The target is a protein from Pseudomonadota bacteria that contains a peptidase M15B domain. The site on it combines strands, loops and one face of a helix, and the binder is a nanobody.

Target sequence: MSDYIARITSLHAALGIPTDHTQLKALPPCQEATLLVPLGLDAFGRDQFAEPATADAWRTMQAAALAEGVVLQLASAFRSVDYQVGLIQRKLAQGQTIDAILQVSAAPGHSEHHTGRALDITTPNSEALEESFENTAAFTWLVQHAQQFGFQLSYPRNNPTGIVYEPWHWCYTPTATTTL

Starting nanobody: QVQLVETGGGLVQPGGSLRLSCTASGFTLGYFDLRWVRQAPGKGLEWLSGIHVESGIITYADSVKGRFTISRDNAKNTLYLQMNSLQPDDTAVYFCAAQGPPADLPPGRRSGLDYWGQGTQVTVSS

Structure prediction before any mutation:
Amino acid sequence: MSDYIARITSLHAALGIPTDHTQLKALPPCQEATLLVPLGLDAFGRDQFAEPATADAWRTMQAAALAEGVVLQLASAFRSVDYQVGLIQRKLAQGQTIDAILQVSAAPGHSEHHTGRALDITTPNSEALEESFENTAAFTWLVQHAQQFGFQLSYPRNNPTGIVYEPWHWCYTPTATTTL
Amino acid sequence: QVQLVETGGGLVQPGGSLRLSCTASGFTLGYFDLRWVRQAPGKGLEWLSGIHVESGIITYADSVKGRFTISRDNAKNTLYLQMNSLQPDDTAVYFCAAQGPPADLPPGRRSGLDYWGQGTQVTVSS
């Protein structure tokens, strides 16, 4: 744990992210997954990966939605800390400021995607990673049923983290509240 | 200009080895999903290996697992395919390809950018 925190703190310093940045207080560190399994192809034909319990829950939820005529697809899943560093470096090289970047991107080590439990969900005939996802039958279905499979909407409108509304971003979070 | 160029193909005897290179110009390979694909005479495209950019995970098709090794040198902006234990049915045109992650594209864009090389011929023959 302390090694991971030291690692991501060092990466923040190298990127020019202040240690007291409001995002670092609003978003807790997210441990990077070390065990990942394939989820199959996403809506763009790329392999996606998640931690094993999330993968099982995703398959079960996807099948349940399909049985009701609702197609759930992936746009994104696991993202490494190193990938997140590269994303921010690219945006800095394009001339964006750290404050602007962090309004729409998590700092390295603070993305739920690092855990292998966060999924960006889409559906056919919808633009991925757009607020318009909320107007789809898939989103309506997820609002009604995703909790049964352990998935929560992480960034609803007016969420306390300051991340913009992301109707596509669902996170598997049963381990802290599971009734084993 | 934006392009991918494959080199390193040629004629090799069964059991031999070749190393293919794929060099990008006009864009940074390290920001893309990377793949090797081949097309044997009269056949469709066969995916061989890839590097998933978001995870760093490397995957291989069963047909080449253990014989082929994908690697990348970011300083040279080059993707490699080391091919060992080549057999006649490995004869094909070999392509590299790069696809941008949709999550990195601006809102309203989700057809990822695909870049393909022109291919390099590998012939395995006695």

The structures and binding effects described here are all computed predictions, not measurements. Numbering runs sequentially along each chain instead of following an antibody scheme.

Target R46 lies on a strand, where it pairs with binder D33 and E54. The target's helix presents Y83, L87 and R90, while its loop from E127 to E130 meets the nanobody's third binding loop, CDR3. Each variant is compared with its parent, the best design so far.

## Variant 1: Y31F, D33E

In CDR1, Y31 rests against target R90, and D33 forms a salt bridge with target R46. With Y31F and D33E, predicted binding is far weaker, and the nanobody cannot be placed reliably. Glutamate keeps the charge but may be too long for the bridge, although neither edit is isolated here.

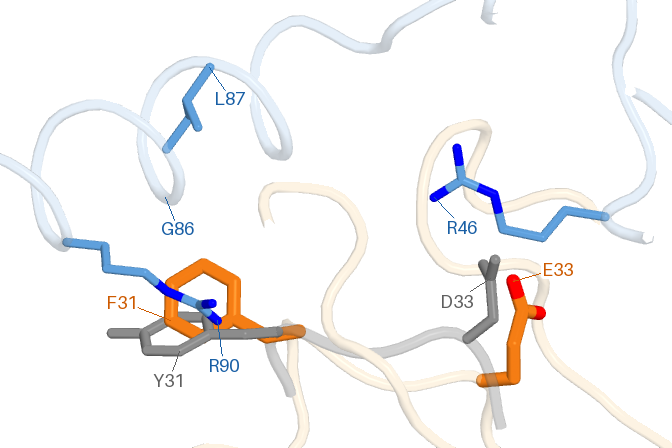
Y31F and D33E near target R46 and R90, with old side chains gray, new ones orange and target residues blue. The close-ups each come from a single predicted structure, whose polar contacts are dashed; some don't hold up in repeat predictions, and the text doesn't count them.

## Variant 2: S55G, T59I, P102G, G108N

Binder S55 touches target F78, T59 grazes target D47 and F49, P102 meets target F44, and the G108 backbone hydrogen-bonds to target E130. Editing all four ranks far lower, leaving no dependable binding geometry. Adding and removing glycines may change the shapes the loops prefer.

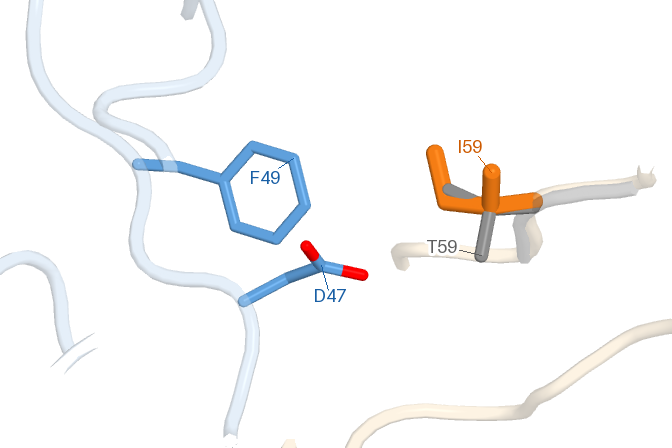
T59I beside target D47 and F49, with the variant laid onto the parent's pose.

## Variant 3: Y31A, E54D, P107A, R110Q

Besides bridging to target R46, binder E54 contacts target R79, S80 and Y83. Binder Y31, P107 and R110 lie by target R90, E130 and L129, respectively. These edits are expected to hurt greatly, and no convincing complex emerges. The shorter side chains may fail to reach their partners.

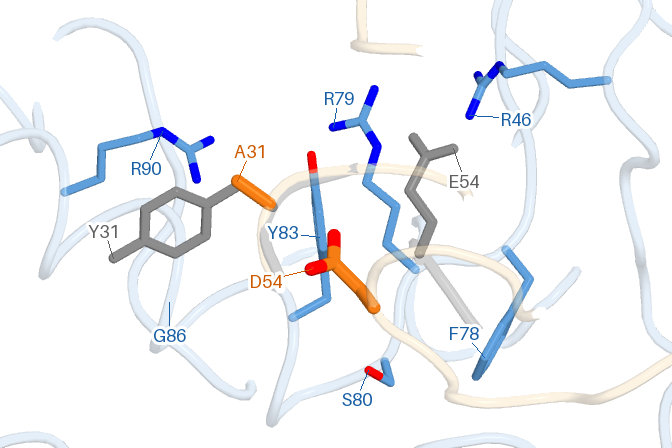
E54D and Y31A overlaid on the parent's pose, near target R46, S80, Y83 and R90.

## Variant 4: D33E, R110M

D33E lengthens a partner of target R46, while R110M replaces an arginine that hydrogen-bonds to the target's L129 backbone. The modelled interaction gets much weaker, and its geometry is uncertain. D33E now features in two large losses, which casts suspicion on it without proving it responsible.

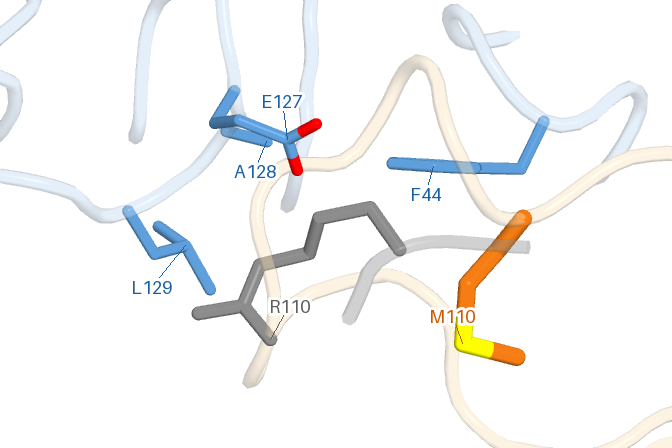
R110M overlaid on the parent's pose, near target F44, E127, A128 and L129.

## Variant 5: S55L, D104L

Leucines replace S55, beside target F78, and D104, which hydrogen-bonds to target Y83, touches L87 and forms a salt bridge with R90 on the same helix. The variant ranks far lower. With no trustworthy pose, either crowding at binder position 55 or the missing charge could be the cause.

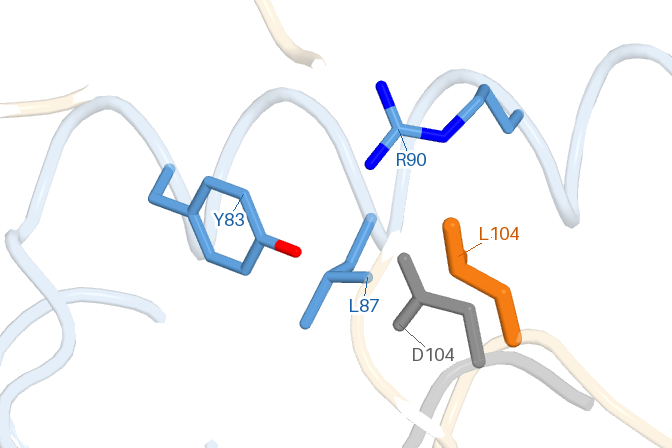
D104L beside target Y83, L87 and R90.

## Variant 6: A103S, D104L

D104L again removes the acid facing target R90, this time with an edit to A103, which only brushes target R79 and L129. Predicted binding is stronger, and both edits carry forward.

Binder S103 takes over the hydrogen bond to target Y83, and L104 lies against target R90, though R110 loses its bond to target L129. Serine may supply the polar contact while leucine covers the arginine's hydrocarbon stem. This makes S55L the likelier problem in variant 5.

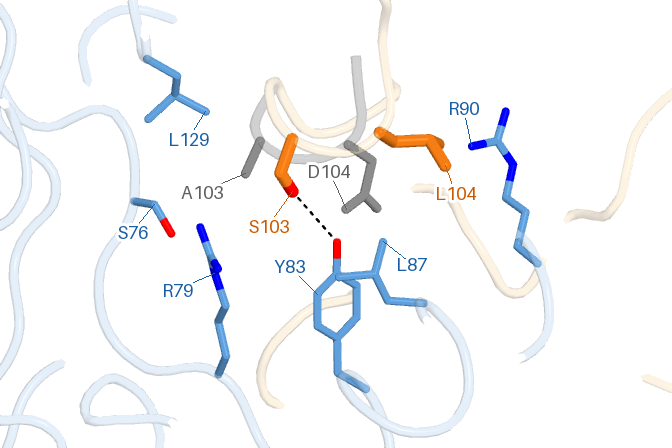
D104L and A103S near target R79, Y83, L87 and R90.

## Variant 7: Y31F

Y31F removes only the hydroxyl from the ring that touches target R90. The edit is expected to help and joins the parent.

F31 contacts target G86 as well as R90, and binder P101 reaches target R46, while S103 loses its bond to target Y83. The less polar ring may settle better against the helix, where glycine leaves room. D33E therefore looks more suspect in variant 1.

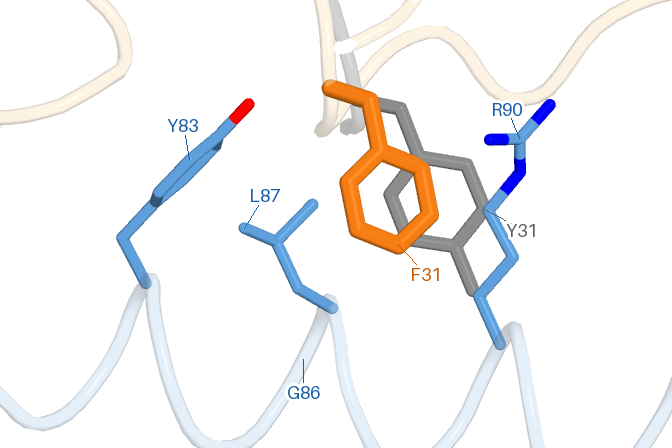
Y31F beside target Y83, G86, L87 and R90.

## Variant 8: F31H, L104M

Both edited residues touch target R90, and F31 also covers target G86. With histidine and methionine in their places, the modelled interaction gets weaker.

M104 still meets target R90, but H31 finds no stable partner and binder P101 leaves target R46. Binder S103 and R110 gain hydrogen bonds, which apparently do not make up for losing the larger, less polar ring.

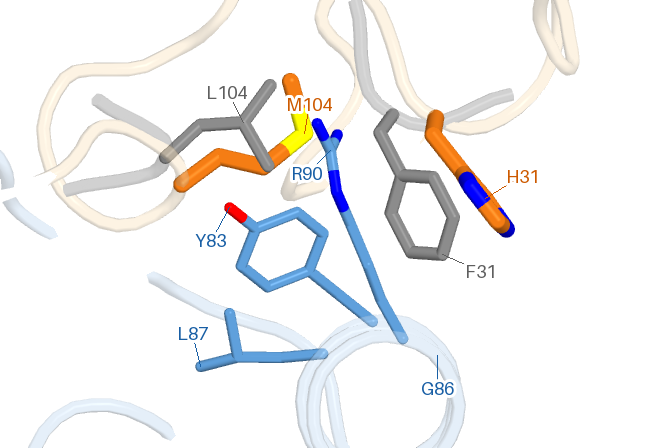
F31H and L104M near target Y83, G86, L87 and R90.

## Variant 9: P101W, S103I, P107R, R110H

In the parent, P101 contacts target R46, S103 skims target L129, and P107 meets target E130. R110 now bonds to the backbone of target A128 and L129 and pairs with that loop's E130. Replacing all four makes predicted binding much weaker, with no clear placement. Losing two prolines and adding bulk may distort CDR3.

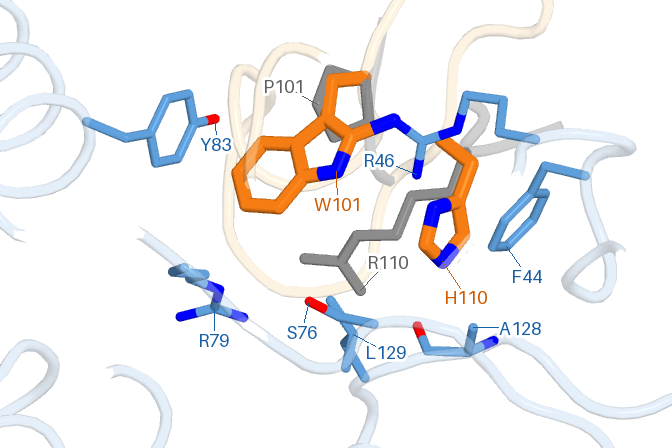
R110H and P101W near target F44, R46, A128 and L129.

## Variant 10: F32Y, G100A

F32Y alters a residue with no lasting target contact, and G100A one that just grazes target R46. The pair ranks higher and is kept.

Neither residue gains a contact, but the binder's F31 backbone now hydrogen-bonds to target Y83. An indirect effect on loop shape is plausible, though the contacts explain little.

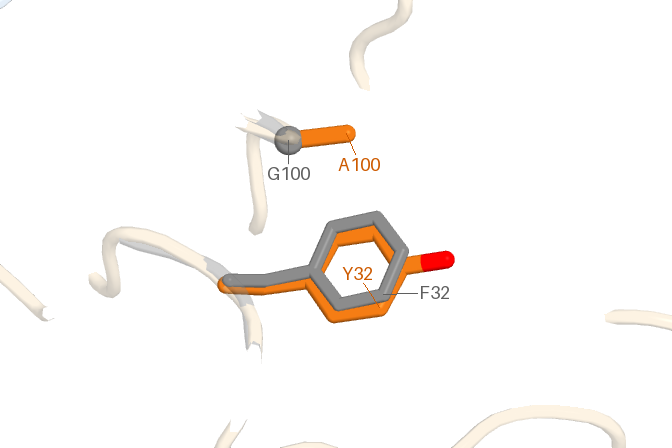
G100A and F32Y, with no target residue close enough to draw.

## Variant 11: H52W, T59R

Binder H52 hydrogen-bonds to the target's D47 backbone and leans on target F49, while T59 lightly touches both. Enlarging them to tryptophan and arginine is expected to hurt.

W52 contacts target R46, D47 and F49, and R59 forms a salt bridge with target D47. However, binder D33 and Q99 lose their packing against target R46, and F31 loses its backbone bond. The added bulk may disturb a fit worth more than the new contacts.

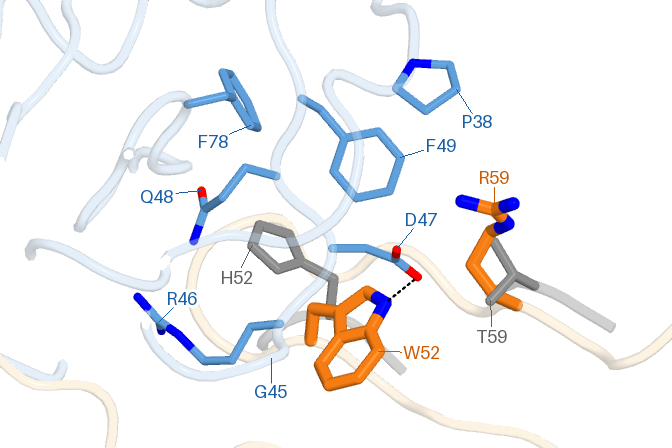
H52W and T59R near target R46, D47 and F49.

## Variant 12: G30D, S55G

G30D adds an acid at the fringe of target Y83, and S55G removes the side chain touching target F78. Predicted binding is far weaker.

D30 makes no sustained contact, G55 only skims target F78 and S80, and binder I57 loses target L36. Every variant replacing S55 so far has fared poorly, suggesting that serine suits this spot, though other edits always accompany the change.

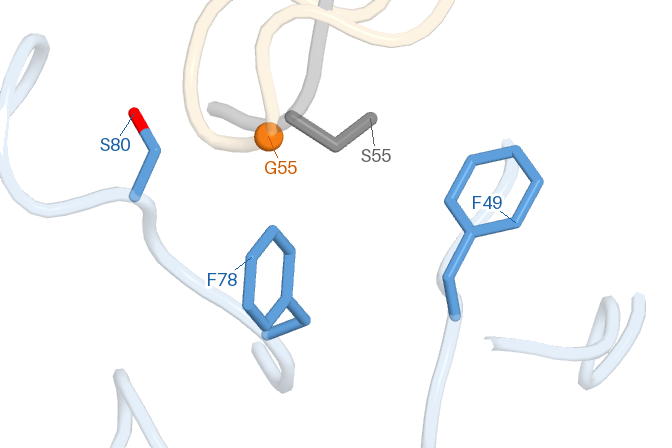
S55G near target F49, F78 and S80.

## Variant 13: F31Y, L104D

These edits restore two starting residues. In the parent, F31 contacts target Y83, G86 and R90, and L104 also touches target R90. The ranking is essentially unchanged, so the parent stays.

Y31 retains only target R90, while D104 regains its bonds to target Y83 and R90. The effects may offset each other, or both may be small in this background. Leucine is thus not clearly preferable at position 104.

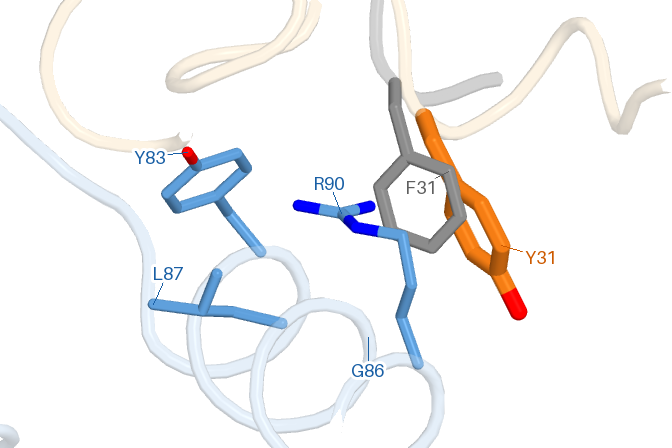
F31Y beside target Y83, G86, L87 and R90.

## Variant 14: S55Y, I57V, P101S, S111V

Binder S55 and I57 cover the target's hydrophobic F78, L36 and F49. P101 touches target R46, and S111 brushes target F44. After these four edits, the modelled interaction gets much weaker, with no reliable arrangement. The result fits a preference for S55 and P101, but cannot single out either.

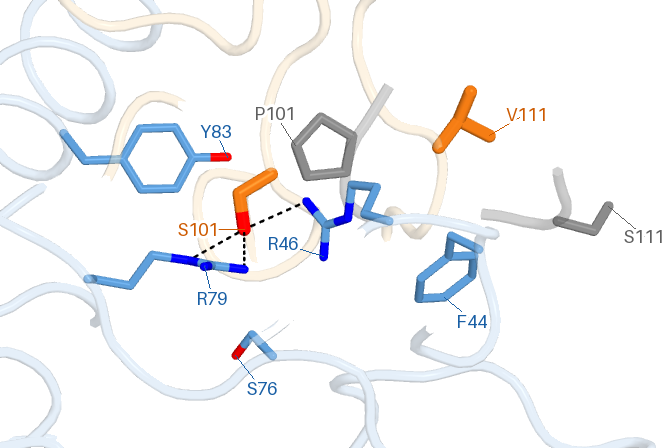
P101S and S111V near target F44, R46 and Y83.

## Variant 15: G30F, Q99E

G30 sits at the edge of target Y83, while Q99 hydrogen-bonds to the target's F44 backbone and touches target R46. With G30F and Q99E, the design ranks lower.

F30 rests on target Y83, but E99 loses the hydrogen bond and forms no salt bridge with target R46. Glutamate lacks glutamine's amide donor, which may account for the decline.

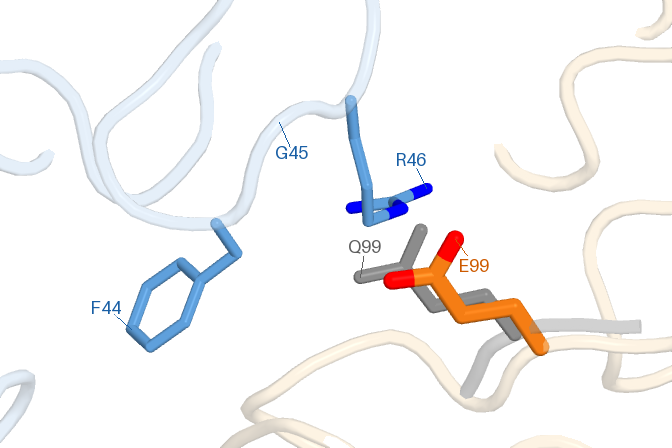
Q99E beside target F44, G45 and R46.

## Variant 16: R109Q

R109Q removes a positive charge from a residue in marginal contact with target E127. Predicted binding is about the same, and the edit is not kept. Q109 is just as loosely engaged, suggesting that the charge contributes little.

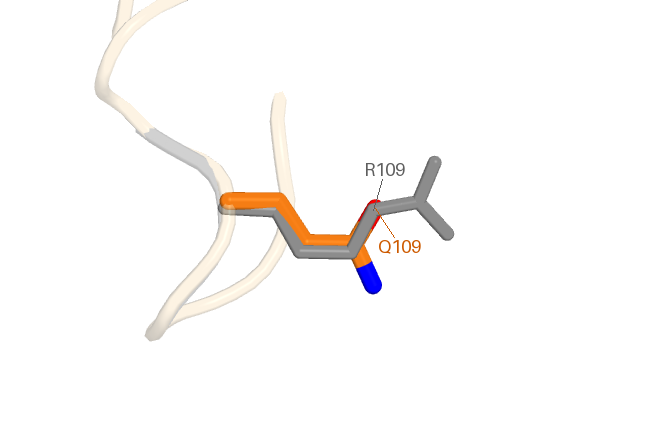
R109Q, with no target residue near enough to show.

## Variant 17: L29I, R109Q, S111H, D114V

Binder L29 and D114 have no consistent target contact, while R109 and S111 graze target E127 and F44, respectively. Together the four edits are expected to help, and all are kept.

The Q109 backbone hydrogen-bonds to target E127, the other three gain no contacts, and binder F31 loses its bond to target Y83. Since R109Q alone is neutral, the gain presumably involves the other edits, perhaps through loop positioning.

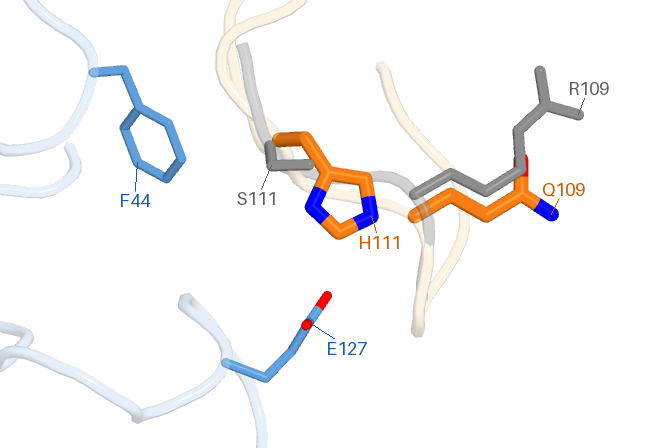
R109Q and S111H near target F44 and E127.

## What the target wants

Variant 17 is the best design overall. It ranks far higher than the start and has a confidently predicted interface. It carries L29I, Y31F, F32Y, G100A, A103S, D104L, R109Q, S111H and D114V.

Final sequence: QVQLVETGGGLVQPGGSLRLSCTASGFTIGFYDLRWVRQAPGKGLEWLSGIHVESGIITYADSVKGRFTISRDNAKNTLYLQMNSLQPDDTAVYFCAAQAPPSLLPPGQRHGLVYWGQGTQVTVSS

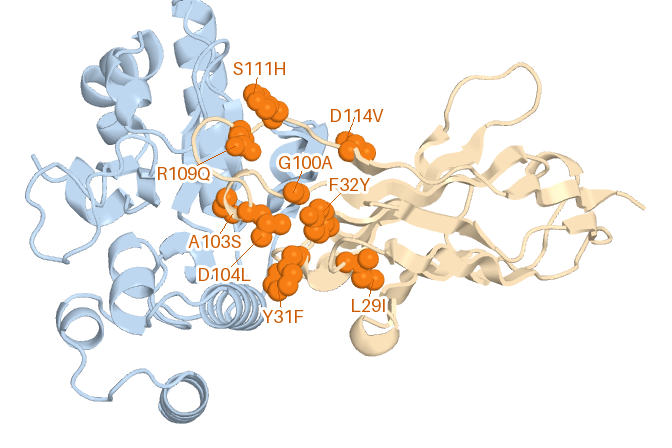
The final complex, with the target pale blue, the binder pale orange and side chains that differ from the start as orange spheres.

The predictions favor a binder that surrounds target R46 with the acids D33 and E54, a neutral amide at Q99 and a proline at 101. In CDR2, they favor keeping H52 against the target's D47 backbone, a small serine at 55 beside target F78, and hydrophobic V53 and I57 against target Y83 and F49, respectively.

Against the target helix, phenylalanine at binder position 31 is the only gain traced to a single edit, while position 104 can meet target R90 with either leucine or aspartate. The favored CDR3 keeps P102 on target F44, offers backbone hydrogen bonds to target E127, and pairs the positive R110 with target E130.

The predictions discourage resizing the two acids, replacing S55 or the CDR3 prolines, enlarging positions 52 and 59, and putting histidine at 31 or an acid at 99. These warnings all come from combined edits, so each is tentative for any one position.